The target was ribosome-binding factor A from Gemmatimonadota: MRAPRRRPDQVGETIRQVIADLLLTELRDPRIGFATVTGVLVTPDLSVATVRVSVMGTEEERAQALEGLSSAAGFLRGRVGRALTARIVPELRFELDRGLEHAARINQILSELRPPEPEAPAGDEATEGNPGEPAS

The starting binder was a nanobody, numbered here sequentially rather than by an antibody scheme: QVQLVESGGGLVQAGGSLRLSCAASGFTSSISQMAWFRRAPGKEREFVAAIYLRSGITFYTDSVKGRFTISRDHAKNTVSLQMNSLRPEDTAVYYCATVDQSTLEYYWGQGTRVTVSA

Here is the predicted structure of the unmutated complex.
């Protein structure tokens, strides 16, 4: 009989929760920026966990955030190990998730196409906020 | 229900200052970070500053470092952006933003317009 083992998806969700909380409360590396953990995918053998992170910013700021998170990987893995109470703790890898940022950008564009303008007639050429809705 | 409302925008001369505020309401317990973004006419929205509310750590885009300061007022559930030494290139609509950690949804305010004249 084998010892009890956890499913990759259950391990992934535990890792996501632990890392998301640590990101928001304990990681102080100034490179991290406006970052959100969006998911974790764990290999079937539980050897690697890929942590997906959304970072709002320039590409340079996104790269810096990955460097900061990667430099903290050992610390984060230790905390993950305590939460899993498992003999095997996945190695942590970080990658960008652009899906959350993309959805946020679309929602922002849509909200800017909605009324109400507080300002009466603009004296000169109106900026973007025009009614031309390109989406669909 | 969940709402972010910006205020404090206006017209100011180059070299002047403005203080933007973002009031959050309808959030229960999932606000952990807040940020300011801006959108100049004809350009993409860009990151300006962020604060992690529990740790107090702040982040700034390079072009505003030393001139802008993001801060939190716990008593009023408000995040502020103090903007000093304003330049014409700071002209934009400024948006407050947050992300709900449980749903992974972004929330945006309607924006407040800042115009810096030469």
């Amino acid at each position: 009989m084998r010892a009890p083992r956890r499913r990759p998806d259950q391990v992934g969700e535990t890792i996501r929760q632990v890392i998301a909380d640590l990101l928001l409360t304990e990681l102080r590396d100034p490179r991290i920026g406006f970052a959100t953990v969006t998911g974790v995918l764990v290999t079937p053998d539980l050897s690697v966990a890929t942590v997906r992170v959304s970072v709002m910013g320039t590409e340079e700021e996104r790269a810096q955030a990955l460097e900061g998170l990667s430099s903290a990987a050992g610390f984060l893995r230790g905390r993950v190990g305590r939460a899993l109470t498992a003999r095997i703790v996945p190695e942590l890898r970080f990658e960008l998730d652009r899906g959350l940022e993309h959805a946020a950008r679309i929602n922002q564009i849509l909200s800017e196409l909605r009324p109400p303008e507080p300002e009466a007639p603009a004296g000169d050429e109106a900026t973007e906020g025009n009614p031309g809705e390109p989406a669909s | 229900q969940v709402q972010l409302v910006e205020s404090g925008g206006g017209l100011v001369q180059a070299g002047g200052s403005l203080r933007l505020s973002c009031a959050a309401s309808g959030f229960t317990s999932s606000i952990s970070q807040m940020a300011w973004f801006r959108r100049a006419p004809g350009k993409e929205r860009e990151f300006v500053a962020a604060i992690y509310l529990r740790s107090g750590i702040t982040f700034y885009t390079d072009s505003v470092k030393g001139r802008f300061t993001i801060s939190r007022d716990h008593a009023k559930n408000t995040v502020s952006l103090q903007m000093n030494s304003l330049r014409p290139e700071d002209t934009a609509v400024y948006y407050c933003a947050t992300v709900d950690q449980s749903t992974l949804e972004y929330y945006w305010g309607q924006g407040t317009r800042v115009t810096v004249s030469a």

The site centered on exposed hydrophobic side chains and backbone. Target Leu24 met binder Ser32, Gln33, Tyr52 and Gln101, while target Phe34 and Met56 lay against binder Phe37 and Tyr106. Binder Phe59 covered the target loop around Pro30 and Gly33, and framework arginines reached target Gln108 and Glu112. All structures and outcomes described here were computed, not measured in a laboratory.

The first step, Ser32Gly + Tyr52Thr, was predicted to strengthen binding and became the incumbent. In CDR2, Tyr52 had hydrogen-bonded to the backbone of target Gly33 and Ala35; the smaller threonine bonded to that of Leu24 instead. Gly32 in CDR1 only grazed target Leu24, and the pose shifted, bringing binder Ile57 against target Thr25 and Glu26. Smaller side chains may have let the binder settle differently, though neither substitution could be credited alone.

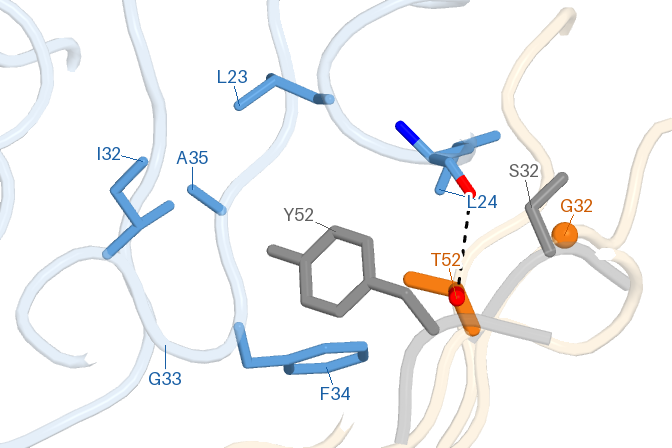
Tyr52Thr and Ser32Gly, with old side chains gray, new ones orange, and target residues including Leu24, Gly33 and Ala35 blue. Here and below, any dashes link polar atoms that lie close in one sampled model; the text counts only contacts that most of the models share.

Gln33Leu + Phe59Ser came next and was strongly disfavored by the calculation. No reliable pose emerged. In the incumbent, CDR1 Gln33 had hydrogen-bonded to the backbone of target Ala35, which a leucine side chain cannot do, and CDR2 Phe59 had covered target Pro30 and Gly33 with a ring that serine lacks.

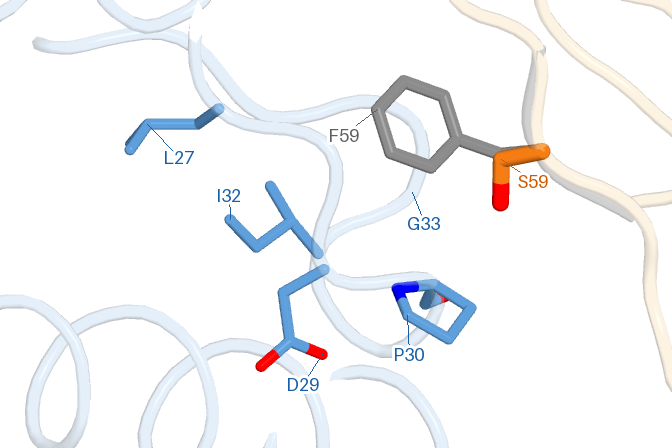
Phe59Ser overlaid on the incumbent's pose, near target Pro30 and Gly33.

With Ala97Ile + Tyr106Leu, both in CDR3, predicted affinity was essentially unchanged, and the incumbent stayed. Leu106 touched target Ala104 but gave up tyrosine's packing against Phe34, Met56 and Leu100 and its hydrogen bond to Ser54. Ile97 now reached target Phe34 and Met56, so one position may have compensated for the other.

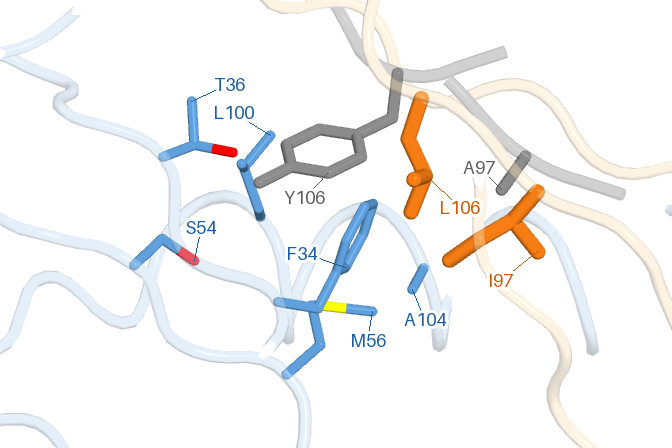
Tyr106Leu and Ala97Ile beside target Phe34, Met56, Leu100 and Ala104.

For Gly32Tyr + Phe59Ser, the predicted effect was strongly negative. Tyr32 gained packing against target Leu24, but Ser59 scarcely reached the target loop, and binder Thr52 lost its hydrogen bond to the target backbone. The added contact apparently could not repay those losses.

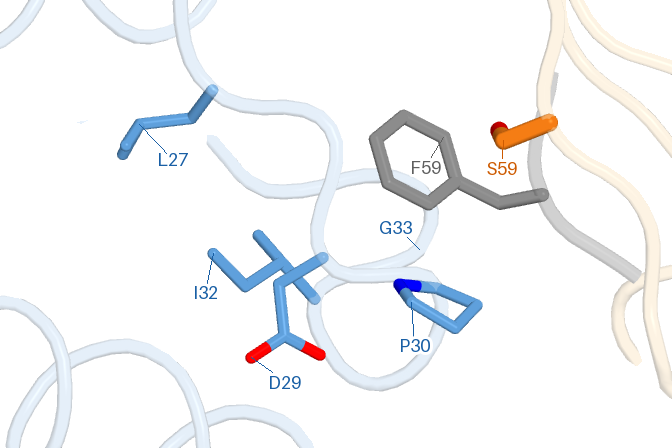
Phe59Ser beside target Pro30, Ile32 and Gly33.

Phe59Ser + Tyr106Asp was predicted to weaken binding greatly, and the binder could not be placed with confidence. The step removed aromatic rings from separate patches. It also put a charge where tyrosine had met target Phe34, Met56 and Leu100, probably a poor setting for a carboxylate.

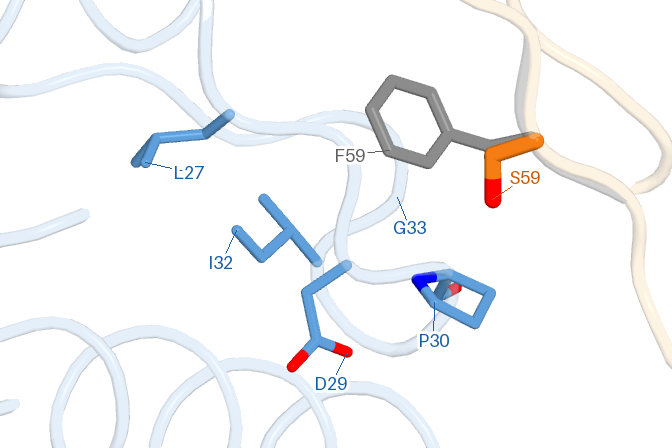
Phe59Ser superimposed on the incumbent's pose, with target Asp29, Pro30 and Gly33.

Gln33His + Ser55Asp was heavily disfavored by the calculation, which left the pose uncertain. Histidine may have been unable to reproduce glutamine's bond to the target Ala35 backbone. In CDR2, Ser55 had bonded to the backbone of target Leu24, and a charged aspartate cannot donate a hydrogen bond as a hydroxyl can.

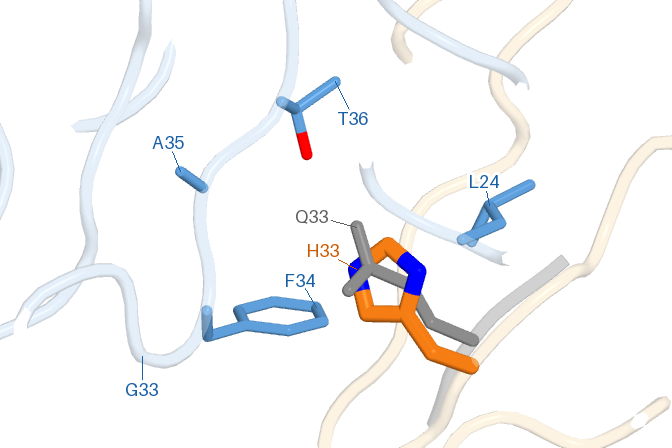
Gln33His near target Leu24, Phe34 and Ala35.

Phe59His + Leu104Trp gave lower predicted affinity. In a shifted pose, His59 bonded to the backbone of target Asp29 and met Arg28, but left Pro30. Trp104 in CDR3 kept leucine's contacts with target Thr38 and Leu100 and added a bond to the Val37 backbone. New hydrogen bonds must pay for displacing water, and these may not have offset the lost packing on proline.

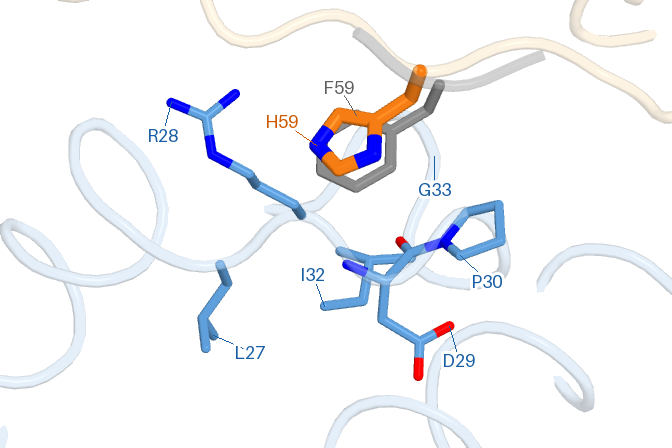
Phe59His with target Arg28, Asp29, Pro30 and Gly33.

The predicted effect of Phe59Asn + Val99Tyr was negative. Asn59 bonded to the target Pro30 backbone but lost Gly33, while Tyr99 in CDR3 traded target Phe34 for Leu100. The pose moved and binder Gln33 lost its bond to target Ala35, suggesting that the cost spread beyond the substituted positions.

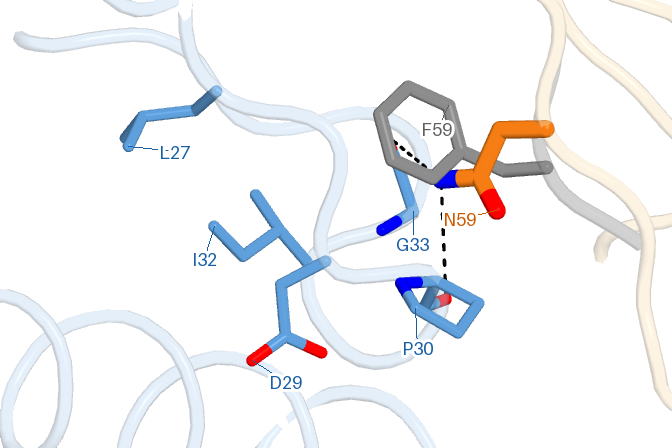
Phe59Asn beside target Asp29, Pro30 and Gly33.

After Gly32Ile + Ser55Lys, predicted affinity was much lower. Binder Ile32 rested against target Leu24, but Lys55 lost serine's hydrogen bond to the target backbone and hardly met target Thr25. Binder Gln33 and Thr52 lost their hydrogen bonds too as the pose shifted, perhaps displaced by the bulkier neighbors.

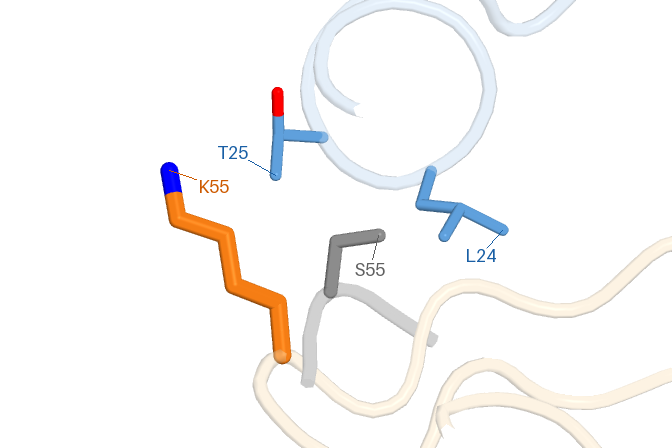
Ser55Lys next to target Leu24 and Thr25.

Leu104Phe + Tyr106Ser was strongly disfavored by the calculation, which found no convincing pose. Serine was probably too small and polar to replace Tyr106 over target Phe34 and Met56, and a ring at binder position 104, formerly beside target Thr38 and Leu100, did not rescue the pair.

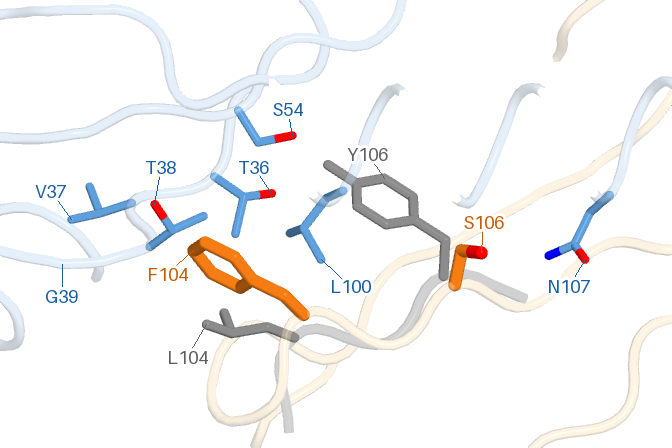
Leu104Phe and Tyr106Ser overlaid on the incumbent's pose, near target Thr38, Ser54 and Leu100.

Phe59Ser + Thr98Val had a negative predicted effect. CDR3 position 98 only brushed target Phe34 with either side chain, whereas Ser59 gave up most of the contact with target Pro30 and Gly33. The pose moved, and binder Thr52 lost its bond to target Leu24. The missing ring seemed the likelier cause, though it was not tested alone.

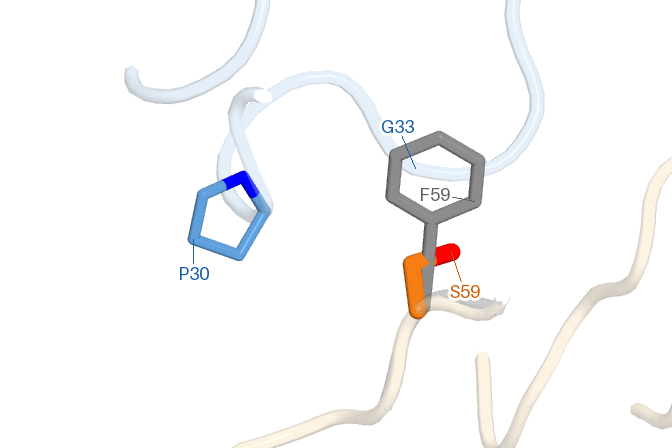
Phe59Ser near target Pro30 and Gly33, with the old binder superimposed on the new pose.

Gly32Ala + Gln33His was predicted to weaken binding sharply. Packing looked intact: Ala32 met target Leu24, and His33 still lay against Leu24 and Phe34. The visible loss was the hydrogen bond to the target Ala35 backbone, hinting that glutamine's reach and geometry mattered, although alanine may have shared the blame.

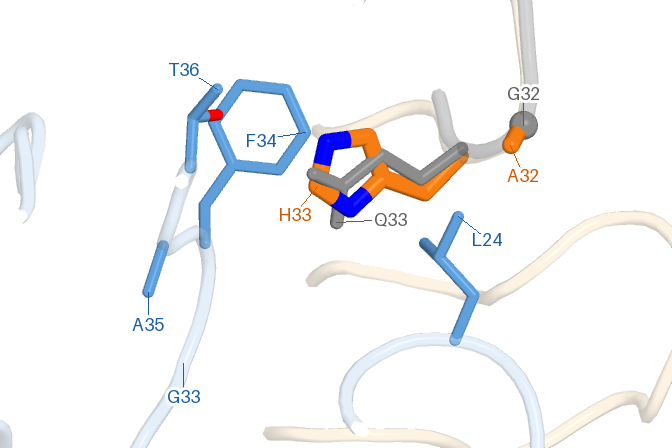
Gln33His and Gly32Ala beside target Leu24, Phe34 and Ala35.

With Gln33Met + Gln101Met, predicted affinity was far lower, and no dependable pose was found. Both glutamines, one in CDR1 and one in CDR3, had lain against target Leu24. Methionine is of similar length but lacks the amide, so the bond from binder position 33 to target Ala35 was presumably forfeited.

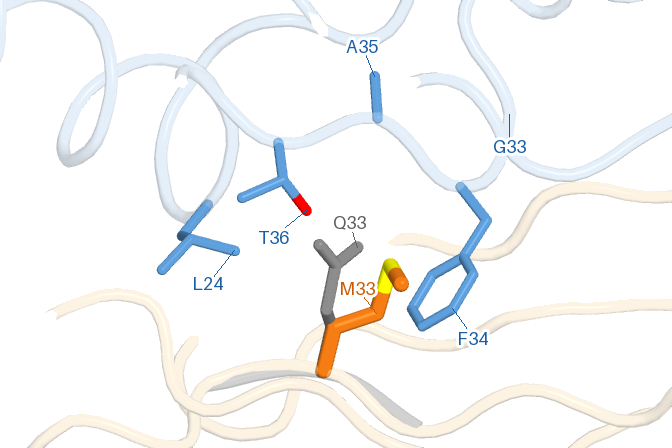
Gln33Met overlaid on the incumbent's pose, near target Leu24, Phe34 and Ala35.

Thr52Tyr + Ser55Thr was favored by the calculation and became the incumbent, with Gly32 retained. The restored Tyr52 lay against target Leu23, Leu24 and Gly33 and bonded again to the backbone of Gly33 and Ala35. Thr55 stayed against target Thr25 and bonded through its own backbone to target Arg28. As the pose shifted, binder Phe59 gained target Arg31 and Ile32, and the backbone of binder Gln101 bonded to target Arg16. The pair seemed to seat CDR2 more fully along the target loop.

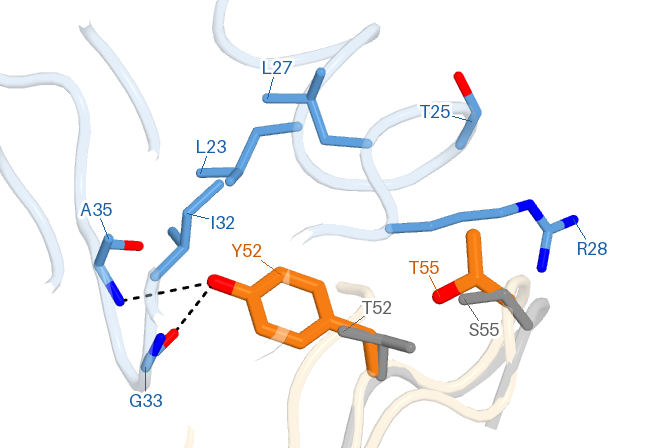
Thr52Tyr and Ser55Thr near target Leu23, Thr25, Arg28, Gly33 and Ala35, with the old binder superimposed on the new pose.

For Ala35Tyr + Phe59Lys, the predicted effect was strongly negative. In CDR1, binder Ala35 had sat against target Phe34; tyrosine met target Met56 and His102 instead. Lys59 left the Pro30 loop for target Phe34, Met56 and a salt bridge with Glu61, while binder Phe37 and Phe47 lost target Phe34. The new contacts probably reflected a binder pushed out of its seat.

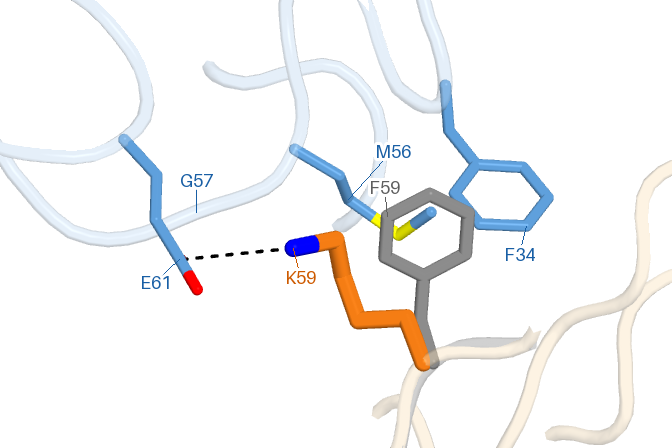
Phe59Lys near target Phe34, Met56 and Glu61, with the old binder overlaid on the new pose.

Tyr52Thr + Arg54Gly gave much lower predicted affinity. Thr52 kept only its contact with target Leu24, and in the altered pose binder Gln33 lost its hydrogen bond and Phe59 left target Pro30 and Arg31. Arg54 had hardly touched the target, but glycine may have loosened CDR2. Since Tyr52Thr had also been part of the favored first step, its effect apparently depended on the residues around it.

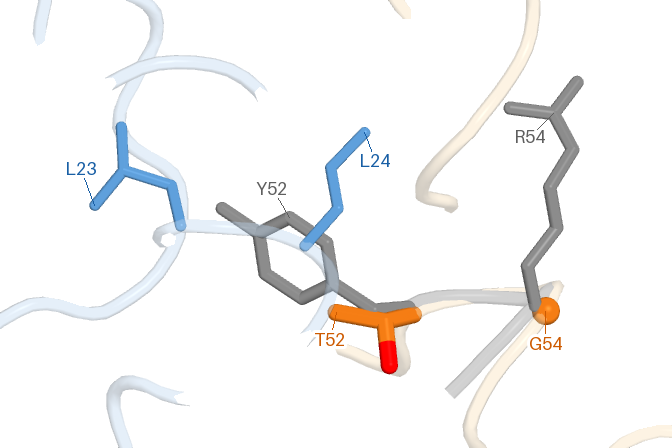
Tyr52Thr and Arg54Gly near target Leu23 and Leu24, with the old binder overlaid on the new pose.

Arg54His + Tyr106Phe was predicted to weaken binding greatly. His54 gained contact with target Thr25, and Phe106 kept the hydrophobic packing but lost tyrosine's hydrogen bond to target Thr36. Binder Gln101 also parted from target Arg16 and Ala20. The hydroxyl may have mattered in this pose, but leucine had earlier been tolerated here alongside Ile97, and the contacts did not fully explain so large a drop.

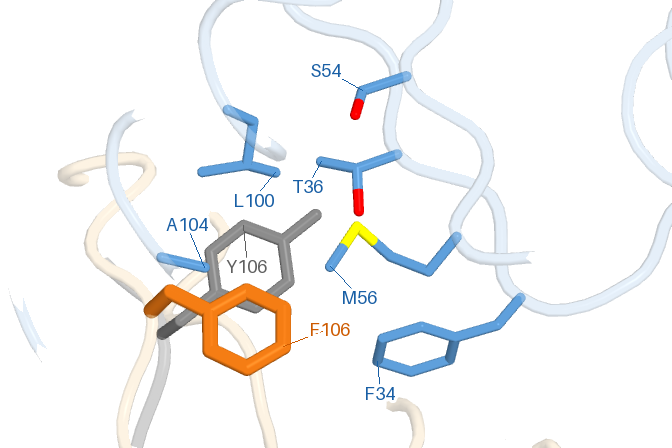
Tyr106Phe beside target Phe34, Thr36, Met56 and Leu100.

The best design overall came from the Thr52Tyr + Ser55Thr step. It differed from the start only by Ser32Gly + Ser55Thr, yet its predicted affinity was much higher and its interface was confidently modelled.

Its sequence was: QVQLVESGGGLVQAGGSLRLSCAASGFTSSIGQMAWFRRAPGKEREFVAAIYLRTGITFYTDSVKGRFTISRDHAKNTVSLQMNSLRPEDTAVYYCATVDQSTLEYYWGQGTRVTVSA

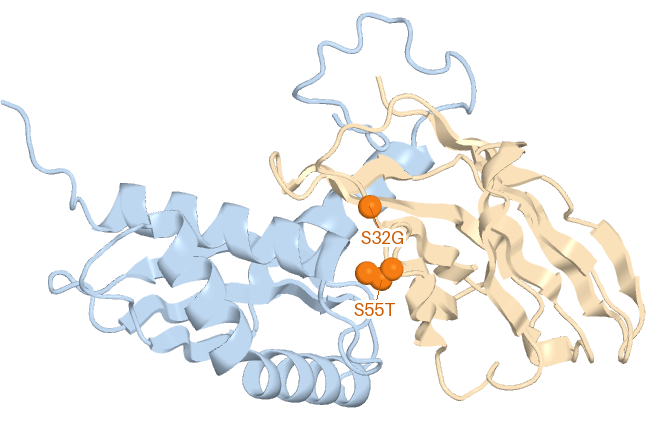
The final complex, with the target pale blue, the binder pale orange, and Ser32Gly and Ser55Thr marked as orange spheres.

Against this target, the predictions favored a binder that covered the hydrophobic patches while hydrogen-bonding to the backbone beside them. Binder Gln33 supplied an amide for target Ala35, and Phe59 a nonpolar ring for the loop from target Pro30 to Gly33; every step that replaced either was disfavored, though always with a second substitution present. Binder Tyr106, with framework Phe37, Phe47 and Trp108, covered the patch formed by target Phe34 and Met56. Binder Tyr52 combined packing with bonds to the target backbone, although threonine served in one context. Near target Leu24 and Thr25, the calculation preferred glycine at binder position 32 and a small hydroxyl-bearing residue at 55. It disfavored combinations that put bulk at binder positions 32 or 35, charge at 55, polar or charged residues at 59, or small polar ones at 106, even when they brought new contacts.